The target is a bacterial DUF971 domain-containing protein.

Target sequence: MPTRPVDLKKADEQTLQIDWEDGETSFYPLAFLRRRCPCASCEEARHAKTASNPFRVLQPHEIITDQVTVVRAEVVGRYALHFDWSDGHHEGIYTFDFLRELAQEEVCRKLKEEREQTKG

Starting nanobody, numbered sequentially rather than by an antibody scheme: EVQLVESGGGLVQPGGSLRLSCVGSGRNVSLSDAGWYRQAPGQEPEFLARIPLLRPTEYADSVKGRFTISRDLAKSTVYLQMDYLKPEDTAVYYCNARIYRSREEAWGQGTQVTVSS

Predicted complex (target, then binder):
């Protein structure tokens, strides 16, 4: 049974907070989430960079700034979140399992540590 | 199918408190945009509160500061905490929620709240 969120919050203008039913809390930089969008287009773009094509010119939609935010979010069934991003992207479905995996990445872990220490 | 079921209504004295619950069941119920309304006999329906996902909660001026909407996504439940109740709060209270990827909304059957000495 995947752990489900109890609540979602913007911890600040650039940070998503998820409170989970098992008592855990995760923090995600919004730009990090956007760059990790699991949709087919985003996977293709990441794969193209891994293929080491030095002559490839990035298209405007492939450039994700640190300023990207979430315009709208929805819960999908009992297993995922869907986001509409400020850059117009809206194709990714982020499963709860995927979000919990992302929470273990260094950027998210450091962000959680920083916020818990600063907050007291 | 989508169903919303309210509970927690009842009789309470002025100044008292009640907590209403609205439990959603069925496929594709989205608690990403849920709210509470009420209707007293002979009155138009009145919006009370709305809780969108990742955006500020909204309250009608008549209940701001006294009513609090909240949500537990894991339990598919939306709550309305009502404090400092007045006789004017007597009504049937309805929850509603948006159906995922639809402009349609689901409504509960209502729960009666009576504030009387």
């Amino acid at each position: 049974m995947p752990t489900r969120p109890v609540d979602l919050k913007k911890a600040d203008e650039q940070t998503l907070q998820i409170d989970w039913e098992d008592g855990e809390t995760s923090f995600y930089p919004l730009a990090f989430l956007r760059r990790r969008c699991p949709c087919a287009s985003c996977e293709e773009a990441r794969h193209a960079k891994t293929a080491s094509n030095p002559f490839r010119v990035l298209q405007p939609h492939e450039i994700i700034t640190d300023q990207v935010t979430v315009v709208r979010a929805e819960v999908v069934g009992r297993y995922a979140l869907h986001f509409d991003w400020s850059d117009g992207h809206h194709e990714g479905i982020y499963t709860f399992d995927f979000l919990r995996e992302l929470a273990q990445e260094e950027v998210c872990r450091k962000l959680k540590e920083e916020r818990e220490q600063t907050k007291g | 199918e989508v169903q919303l079921v309210e509970s927690g209504g009842g009789l309470v004295q002025p100044g008292g408190s009640l907590r209403l619950s609205c439990v959603g069941s069925g496929r594709n119920v989205s608690l990403s945009d849920a709210g509470w309304y009420r209707q007293a006999p002979g009155q138009e329906p009145e919006f009370l509160a709305r809780i969108p996902l990742l955006r500020p909660t909204e309250y009608a001026d008549s209940v701001k500061g006294r009513f609090t909407i909240s949500r537990d996504l894991a339990k598919s439940t939306v709550y309305l905490q009502m404090d400092y109740l007045k006789p004017e709060d007597t009504a049937v209270y309805y929850c509603n929620a948006r159906i995922y990827r639809s402009r349609e909304e689901a409504w509960g059957q209502g729960t009666q709240v009576t504030v009387s000495s």

All structures and binding effects here are computed, not measured, and may be mistaken.

Trial 1 makes the replacement p.Ser32Met in CDR1 of the starting design, which is the first baseline. The serine rests against target Glu74 and hydrogen-bonds to the backbone of target Val75. The variant scores below the baseline and has no reliable predicted binding position. Methionine lacks the hydroxyl and needs more room, so the likely cost is a lost hydrogen bond at a spot close to the target's main chain.

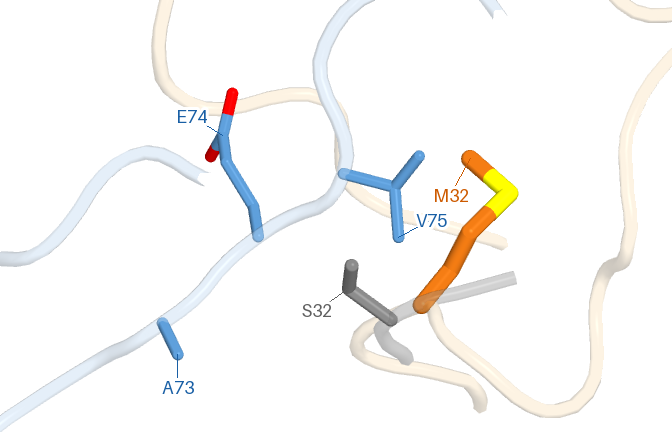
The site of p.Ser32Met beside target Ala73, Glu74 and Val75, with the old side chain in gray, the new one in orange and target residues in blue. These views use one predicted model apiece and draw its polar contacts as dashes; the text follows the consensus of the predictions, so the two can differ.

Trial 2, p.Arg55Asp, reverses the charge of a CDR2 residue that only grazes target Val71. It scores level with the baseline and is not kept. The nanobody docks differently, with Asp55 forming a salt bridge to target Arg78. Because the whole arrangement changes, the tie says little about how an acid would suit the original one.

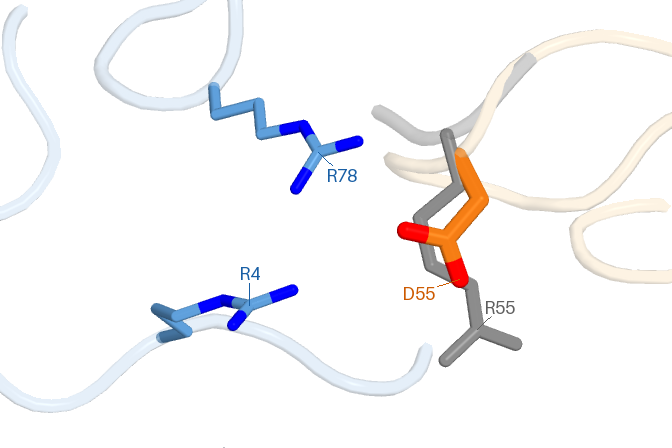
The p.Arg55Asp site with target Arg4 and Arg78, the old binder overlaid on the new pose.

In trial 3, p.Leu53Met changes a CDR2 leucine that lies against target Leu8, Ala73 and Glu74. The result is about even, and leucine stays. Methionine keeps the contacts with Leu8 and Ala73 but gives up Glu74. A flexible hydrophobic side chain of similar size apparently covers this patch about as well.

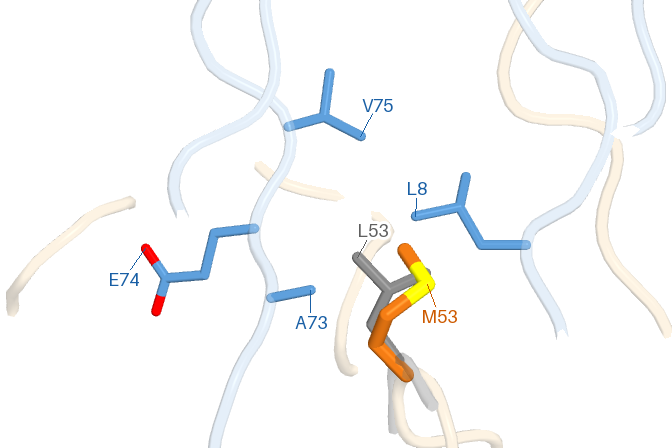
The p.Leu53Met site among target Leu8, Ala73, Glu74 and Val75.

Trial 4 moves to the neighboring binder residue with p.Leu54Thr. This leucine nestles among target Leu8, Lys9, Leu16 and Ala73, all in strands. Threonine scores below the baseline, and the model cannot place the variant with confidence. Being shorter and more polar, it probably fails to fill a largely hydrophobic site that leucine reaches into.

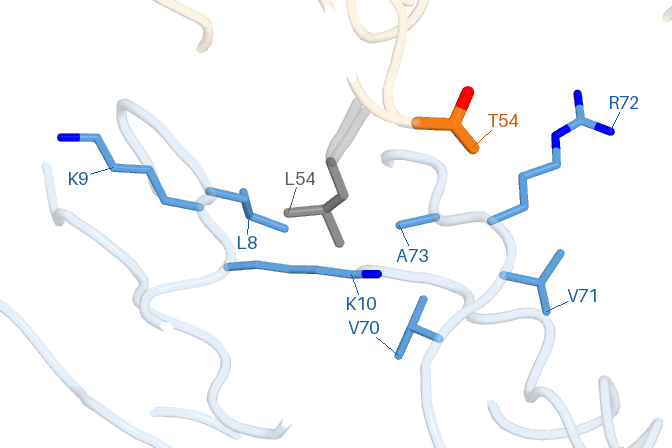
The p.Leu54Thr site near target Leu8, Lys9, Val70 and Ala73, the variant overlaid on the earlier design's pose.

Trial 5 applies the same substitution one residue earlier, p.Leu53Thr, at the contact with target Leu8, Ala73 and Glu74. It ties with the baseline and is set aside. Thr53 touches Ala73 and hydrogen-bonds to its backbone. Elsewhere, binder Leu54 reaches target Val70, while binder Arg71 gains a salt bridge to target Asp7 and a hydrogen bond to the backbone of target Leu8. These additions may offset the reduced packing, making position 53 more forgiving than position 54.

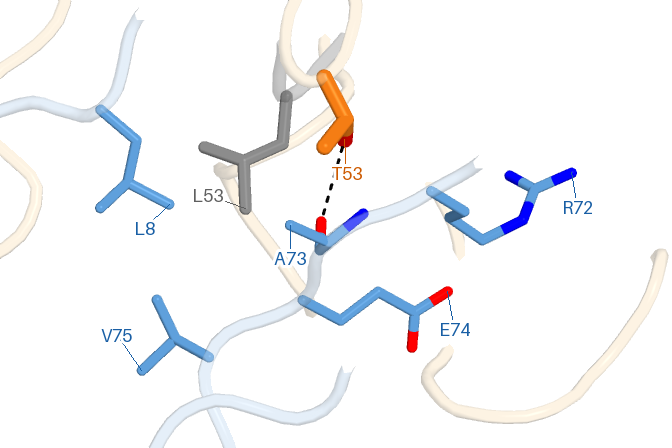
The p.Leu53Thr site with target Leu8, Ala73 and Glu74.

Trial 6 combines p.Ser32Arg/p.Leu53Phe. The serine supplies the hydrogen bond to target Val75, the leucine covers target Leu8 and Ala73, and both touch target Glu74. Together the replacements score below the baseline, leaving the docking uncertain. Arginine might in principle pair with Glu74, but enlarging both side chains could crowd the same stretch of strand. Neither can be blamed individually.

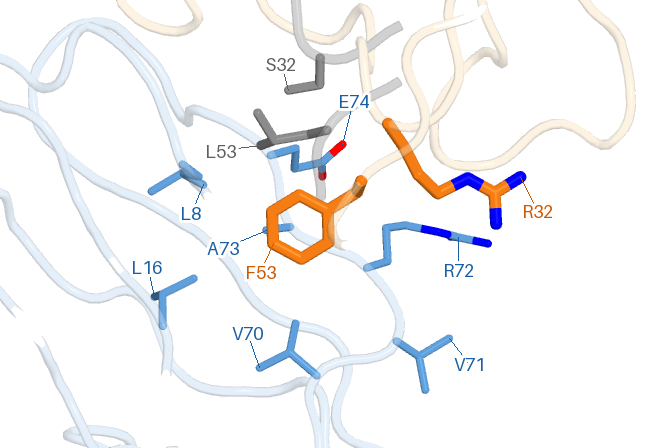
The p.Ser32Arg/p.Leu53Phe sites, with target residues including Leu8, Arg72, Ala73 and Glu74.

Trial 7 is p.Leu54Asp/p.Arg98Trp. Binder Leu54 occupies the site around target Leu8 and Leu16, while Arg98, in CDR3, sits near the like charge of target Arg72. This pair scores below the baseline, with no dependable model of the complex. A carboxylate in a hydrophobic site is a plausible cause, in keeping with the threonine result there, though the tryptophan may contribute too.

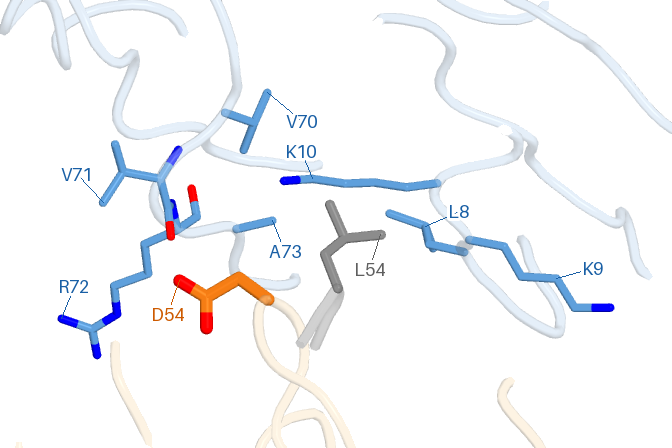
The p.Leu54Asp site near target Leu8, Lys9, Val70 and Ala73, the variant superimposed on the earlier design's pose.

Trial 8, p.Pro52Glu, alters a CDR2 proline that has no consistent contact with the target. The variant scores above the baseline and takes its place. Glutamate makes no consistent contact either, and the only addition is that binder Leu73, in the framework, now touches target Asp7. The contacts do not really explain the gain. Removing proline's backbone constraint may help the loop settle, or the negative charge may suit the basic residues in the wider neighborhood.

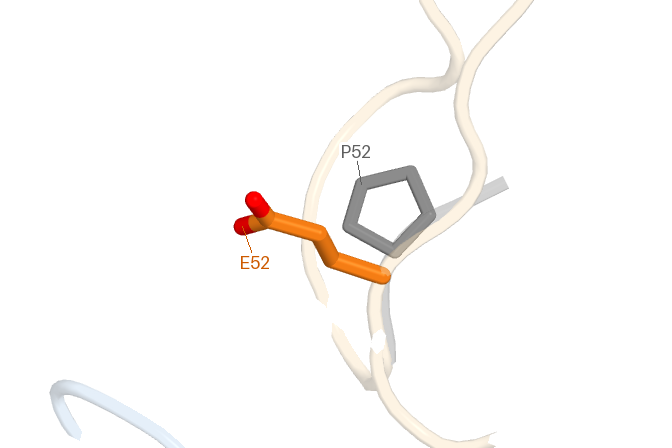
The p.Pro52Glu site, with no target residue close enough to be drawn.

Trial 9 introduces p.Arg55Val into the Glu52 baseline, where the arginine hydrogen-bonds to the backbone of target Val71. Its score falls below the baseline. Valine makes no lasting target contact. Binder Arg71 gains a salt bridge to target Asp7, but binder Ser32 stops packing against target Glu74, and binder Arg98 is no longer near target Arg72. Since aspartate was tolerated earlier, albeit in another docking arrangement, the problem may be valine's nonpolar, branched side chain rather than the loss of positive charge.

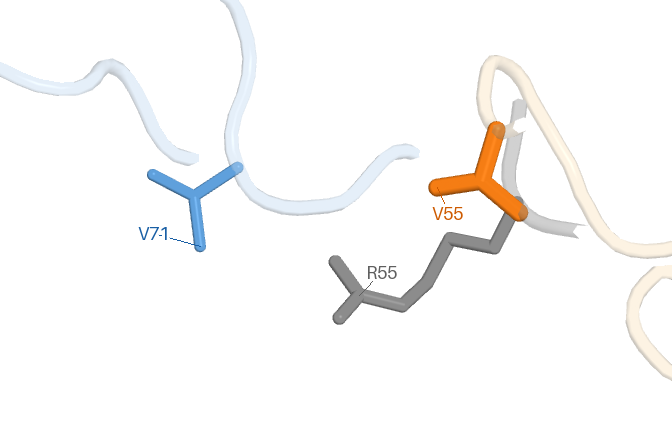
The p.Arg55Val site beside target Val71.

In trial 10, p.Arg98Gly removes the CDR3 side chain that lies close to the similarly charged target Arg72. Glycine scores below the baseline, and no clear binding position emerges. Any relief of repulsion seems to be outweighed by something the contacts do not show. The arginine may support the shape of CDR3, which glycine would also make more flexible.

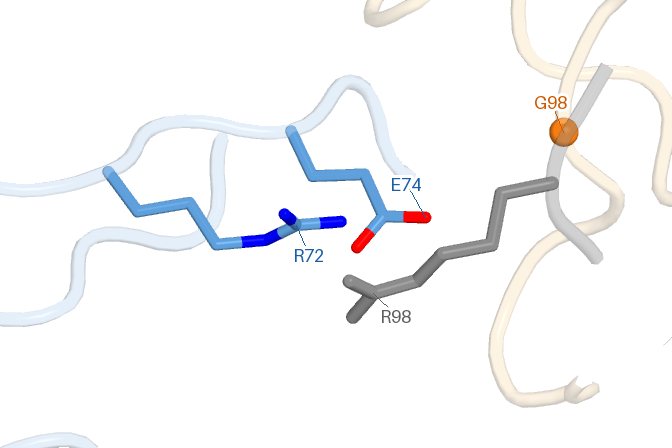
The p.Arg98Gly site with target Arg72 and Glu74.

Trial 11 returns to CDR1 with p.Ser32Phe, at the serine that touches target Glu74 and bonds to the backbone of target Val75. It scores far below the baseline, and the complex is not confidently modelled. Like methionine and arginine, phenylalanine is much larger than serine. Its rigid ring probably cannot fit this close to the strand, and it has no hydroxyl to preserve the hydrogen bond.

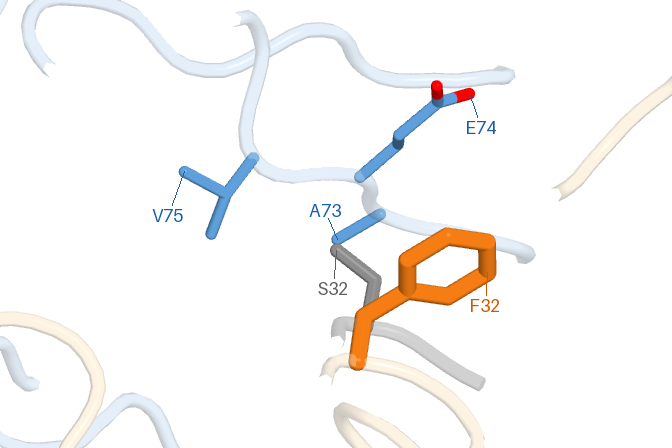
The p.Ser32Phe site next to target Ala73, Glu74 and Val75.

Trial 12, p.Arg98Glu, puts an opposite charge where the binder's arginine approaches target Arg72. The variant lands below the baseline without a trustworthy docked structure, so there is no evidence of a new salt bridge. With both removal and reversal of the charge scoring lower, the like-charge pair looks a poor guide to this position. Arg98 may matter more for the nanobody's own structure, or for its overall attraction to a surface that includes target Glu74.

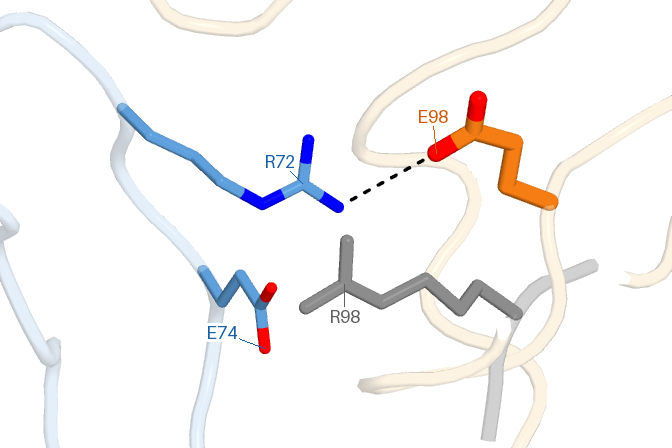
The p.Arg98Glu site near target Arg72 and Glu74.

Trial 13 pairs p.Leu53Ile/p.Tyr100Val. In this baseline the leucine touches target Ala73 and Glu74, while the CDR3 tyrosine lies against target Glu74 and Val76 and hydrogen-bonds to target His82. The combination scores below the baseline, and its placement is unresolved. Position 53 has accepted methionine and threonine, so suspicion leans toward losing the tyrosine's ring and hydroxyl. Isoleucine is not tested alone, however, and could share the responsibility.

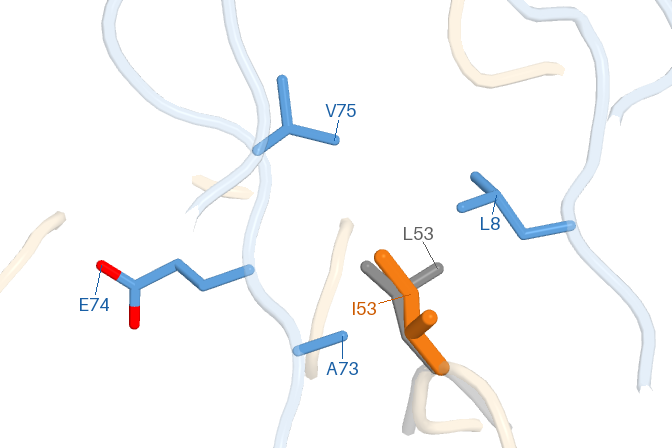
The p.Leu53Ile site with target Leu8, Ala73, Glu74 and Val75.

Trial 14 tests p.Leu54Phe. The binder's leucine is now surrounded by target Leu8, Lys9, Lys10, Leu16, Val70 and Ala73. Phenylalanine scores below the baseline and yields no convincing docking. Hydrophobicity alone appears insufficient. Taken with the threonine and aspartate variants, this suggests a site that suits leucine's size and shape, with little allowance for a broad, flat ring.

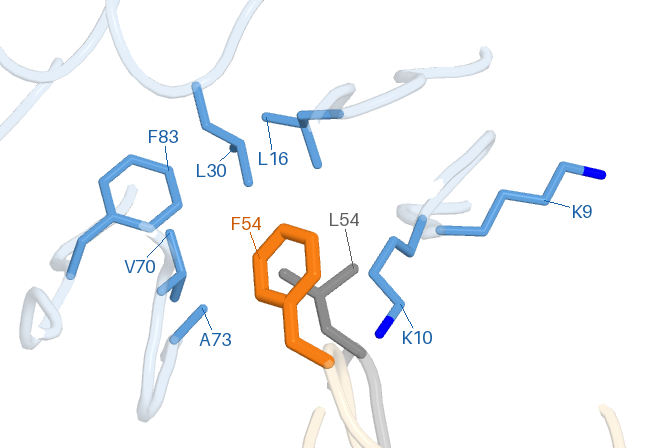
The p.Leu54Phe site among target residues including Lys9, Leu16, Val70, Ala73 and Phe83.

Trial 15 brings together p.Ser32Phe/p.Arg98Tyr, replacing the serine bonded to target Val75 and the arginine near target Arg72. The score is below the baseline, and the binding position is again uncertain. Phe32 is unfavorable by itself and could account for the decline. Tyrosine does not restore the baseline's standing, but its own effect cannot be isolated.

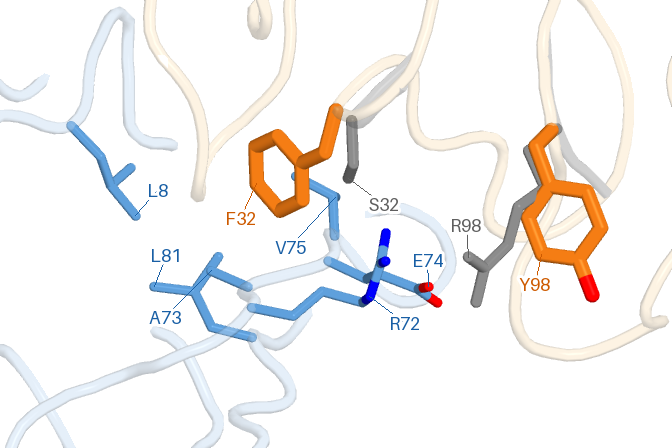
The p.Ser32Phe/p.Arg98Tyr sites near target Arg72, Glu74, Val75 and Leu81, the variant overlaid on the earlier design's pose.

Trial 16, p.Tyr100His, changes the CDR3 ring that rests on target Glu74 and Val76 and hydrogen-bonds to target His82. Histidine scores above the baseline and is carried forward with Glu52. It lies against target Arg72 and forms a hydrogen bond to target Glu74 that involves backbone. Binder Arg101 gains a similar bond to Glu74, and binder Arg98 is no longer close to Arg72. The smaller polar ring seems to let CDR3 settle differently along the strand, adding hydrogen bonds and easing the charge conflict while leaving Arg98 in the sequence.

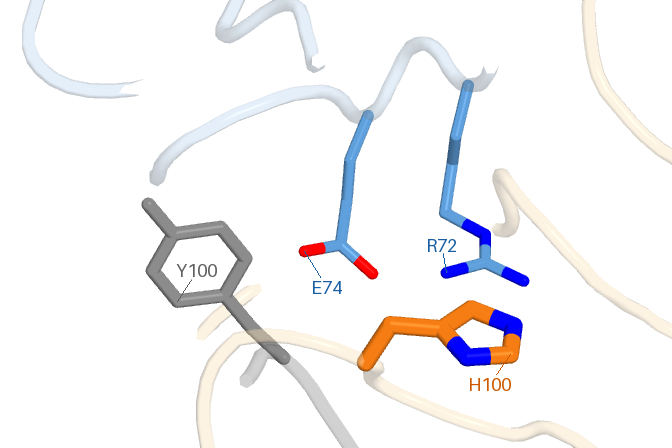
The p.Tyr100His site with target Arg72 and Glu74, the old binder superimposed on the new pose.

Trial 17 adds p.Ser30Gly/p.Arg55Lys. Ser30, in CDR1, touches target Val75, and Arg55 hydrogen-bonds to the backbone of target Val71 while lying near target Arg72. The pair scores above the baseline, and both replacements are retained. Gly30 only brushes Val75, and Lys55 loses the hydrogen bond but remains near the like charge of Arg72. These contacts offer no explanation for the improvement. Glycine may ease the CDR1 backbone, or lysine may fit more comfortably than arginine, but the trial cannot separate the two.

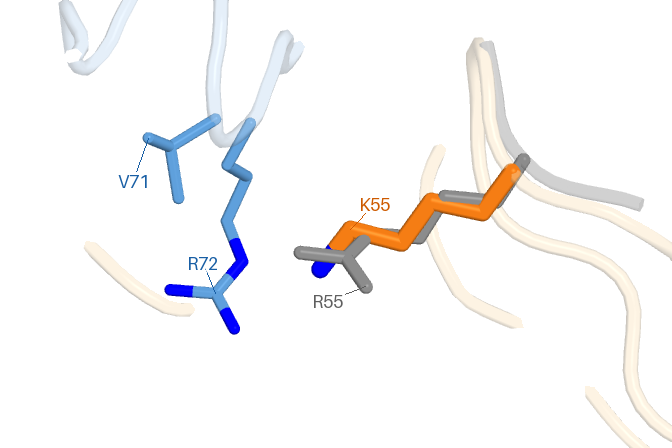
The p.Arg55Lys site beside target Val71 and Arg72.

Trial 18 makes p.Asn28Asp in CDR1, where the asparagine lightly touches target Val76 and Gly77. The score is essentially unchanged, so the baseline stands. Aspartate merely skims Gly77. A side chain of nearly the same shape at the rim of the interface probably matters little when its new charge finds no partner.

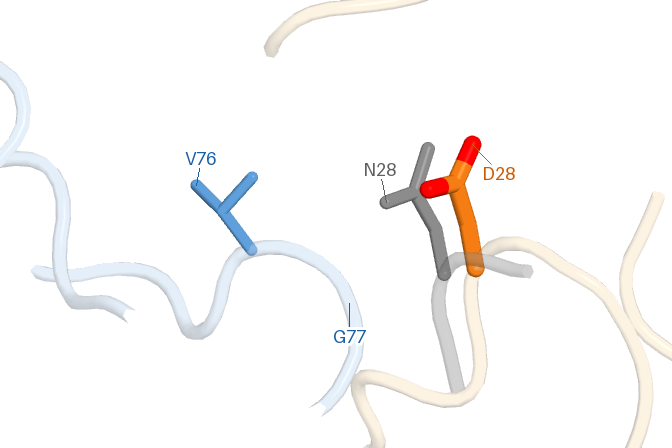
The p.Asn28Asp site with target Val76 and Gly77.

The best design is the one from trial 17, carrying p.Ser30Gly/p.Pro52Glu/p.Arg55Lys/p.Tyr100His. It scores far above the starting nanobody, although its predicted interface is only moderately confident. In this model binder Glu52 forms a salt bridge with target Arg72, a contact absent when the glutamate is first introduced, and binder Arg101 also rests against target His82.

Final sequence: EVQLVESGGGLVQPGGSLRLSCVGSGRNVGLSDAGWYRQAPGQEPEFLARIELLKPTEYADSVKGRFTISRDLAKSTVYLQMDYLKPEDTAVYYCNARIHRSREEAWGQGTQVTVSS

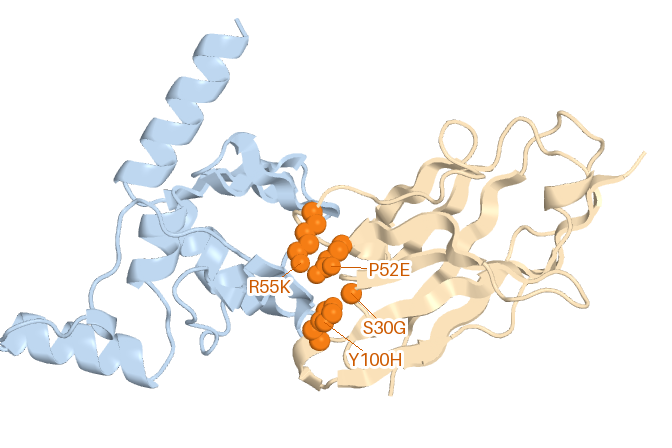
The whole final complex, with the target in pale blue, the binder in pale orange and the side chains that differ from the start as orange spheres.

The predictions favor a binder that follows the target strand from Val71 to Val76 and covers the adjoining hydrophobic site around Leu8 and Leu16. Leucine is the preferred occupant of that site at binder position 54, where both a smaller polar residue and an aromatic one score lower. Binder position 32 favors serine, small enough to sit by target Glu74 and able to bond to the Val75 backbone. Position 53 is more permissive, accepting leucine, methionine or threonine against target Ala73. The binder's framework also contributes, with Leu73 and Ala74 making backbone hydrogen bonds along target Arg4 to Val6, though neither is varied here.

Around target Arg72 and Glu74, the models favor glutamate at binder position 52 and histidine at 100, with CDR3 hydrogen-bonding to Glu74. Lysine at 55 and glycine at 30 are supported only as a pair. The changes to avoid, on these predictions, are bulky side chains at 32, polar or aromatic substitutes for Leu54, valine at 55, and replacing Arg98 simply because it lies near another positive charge.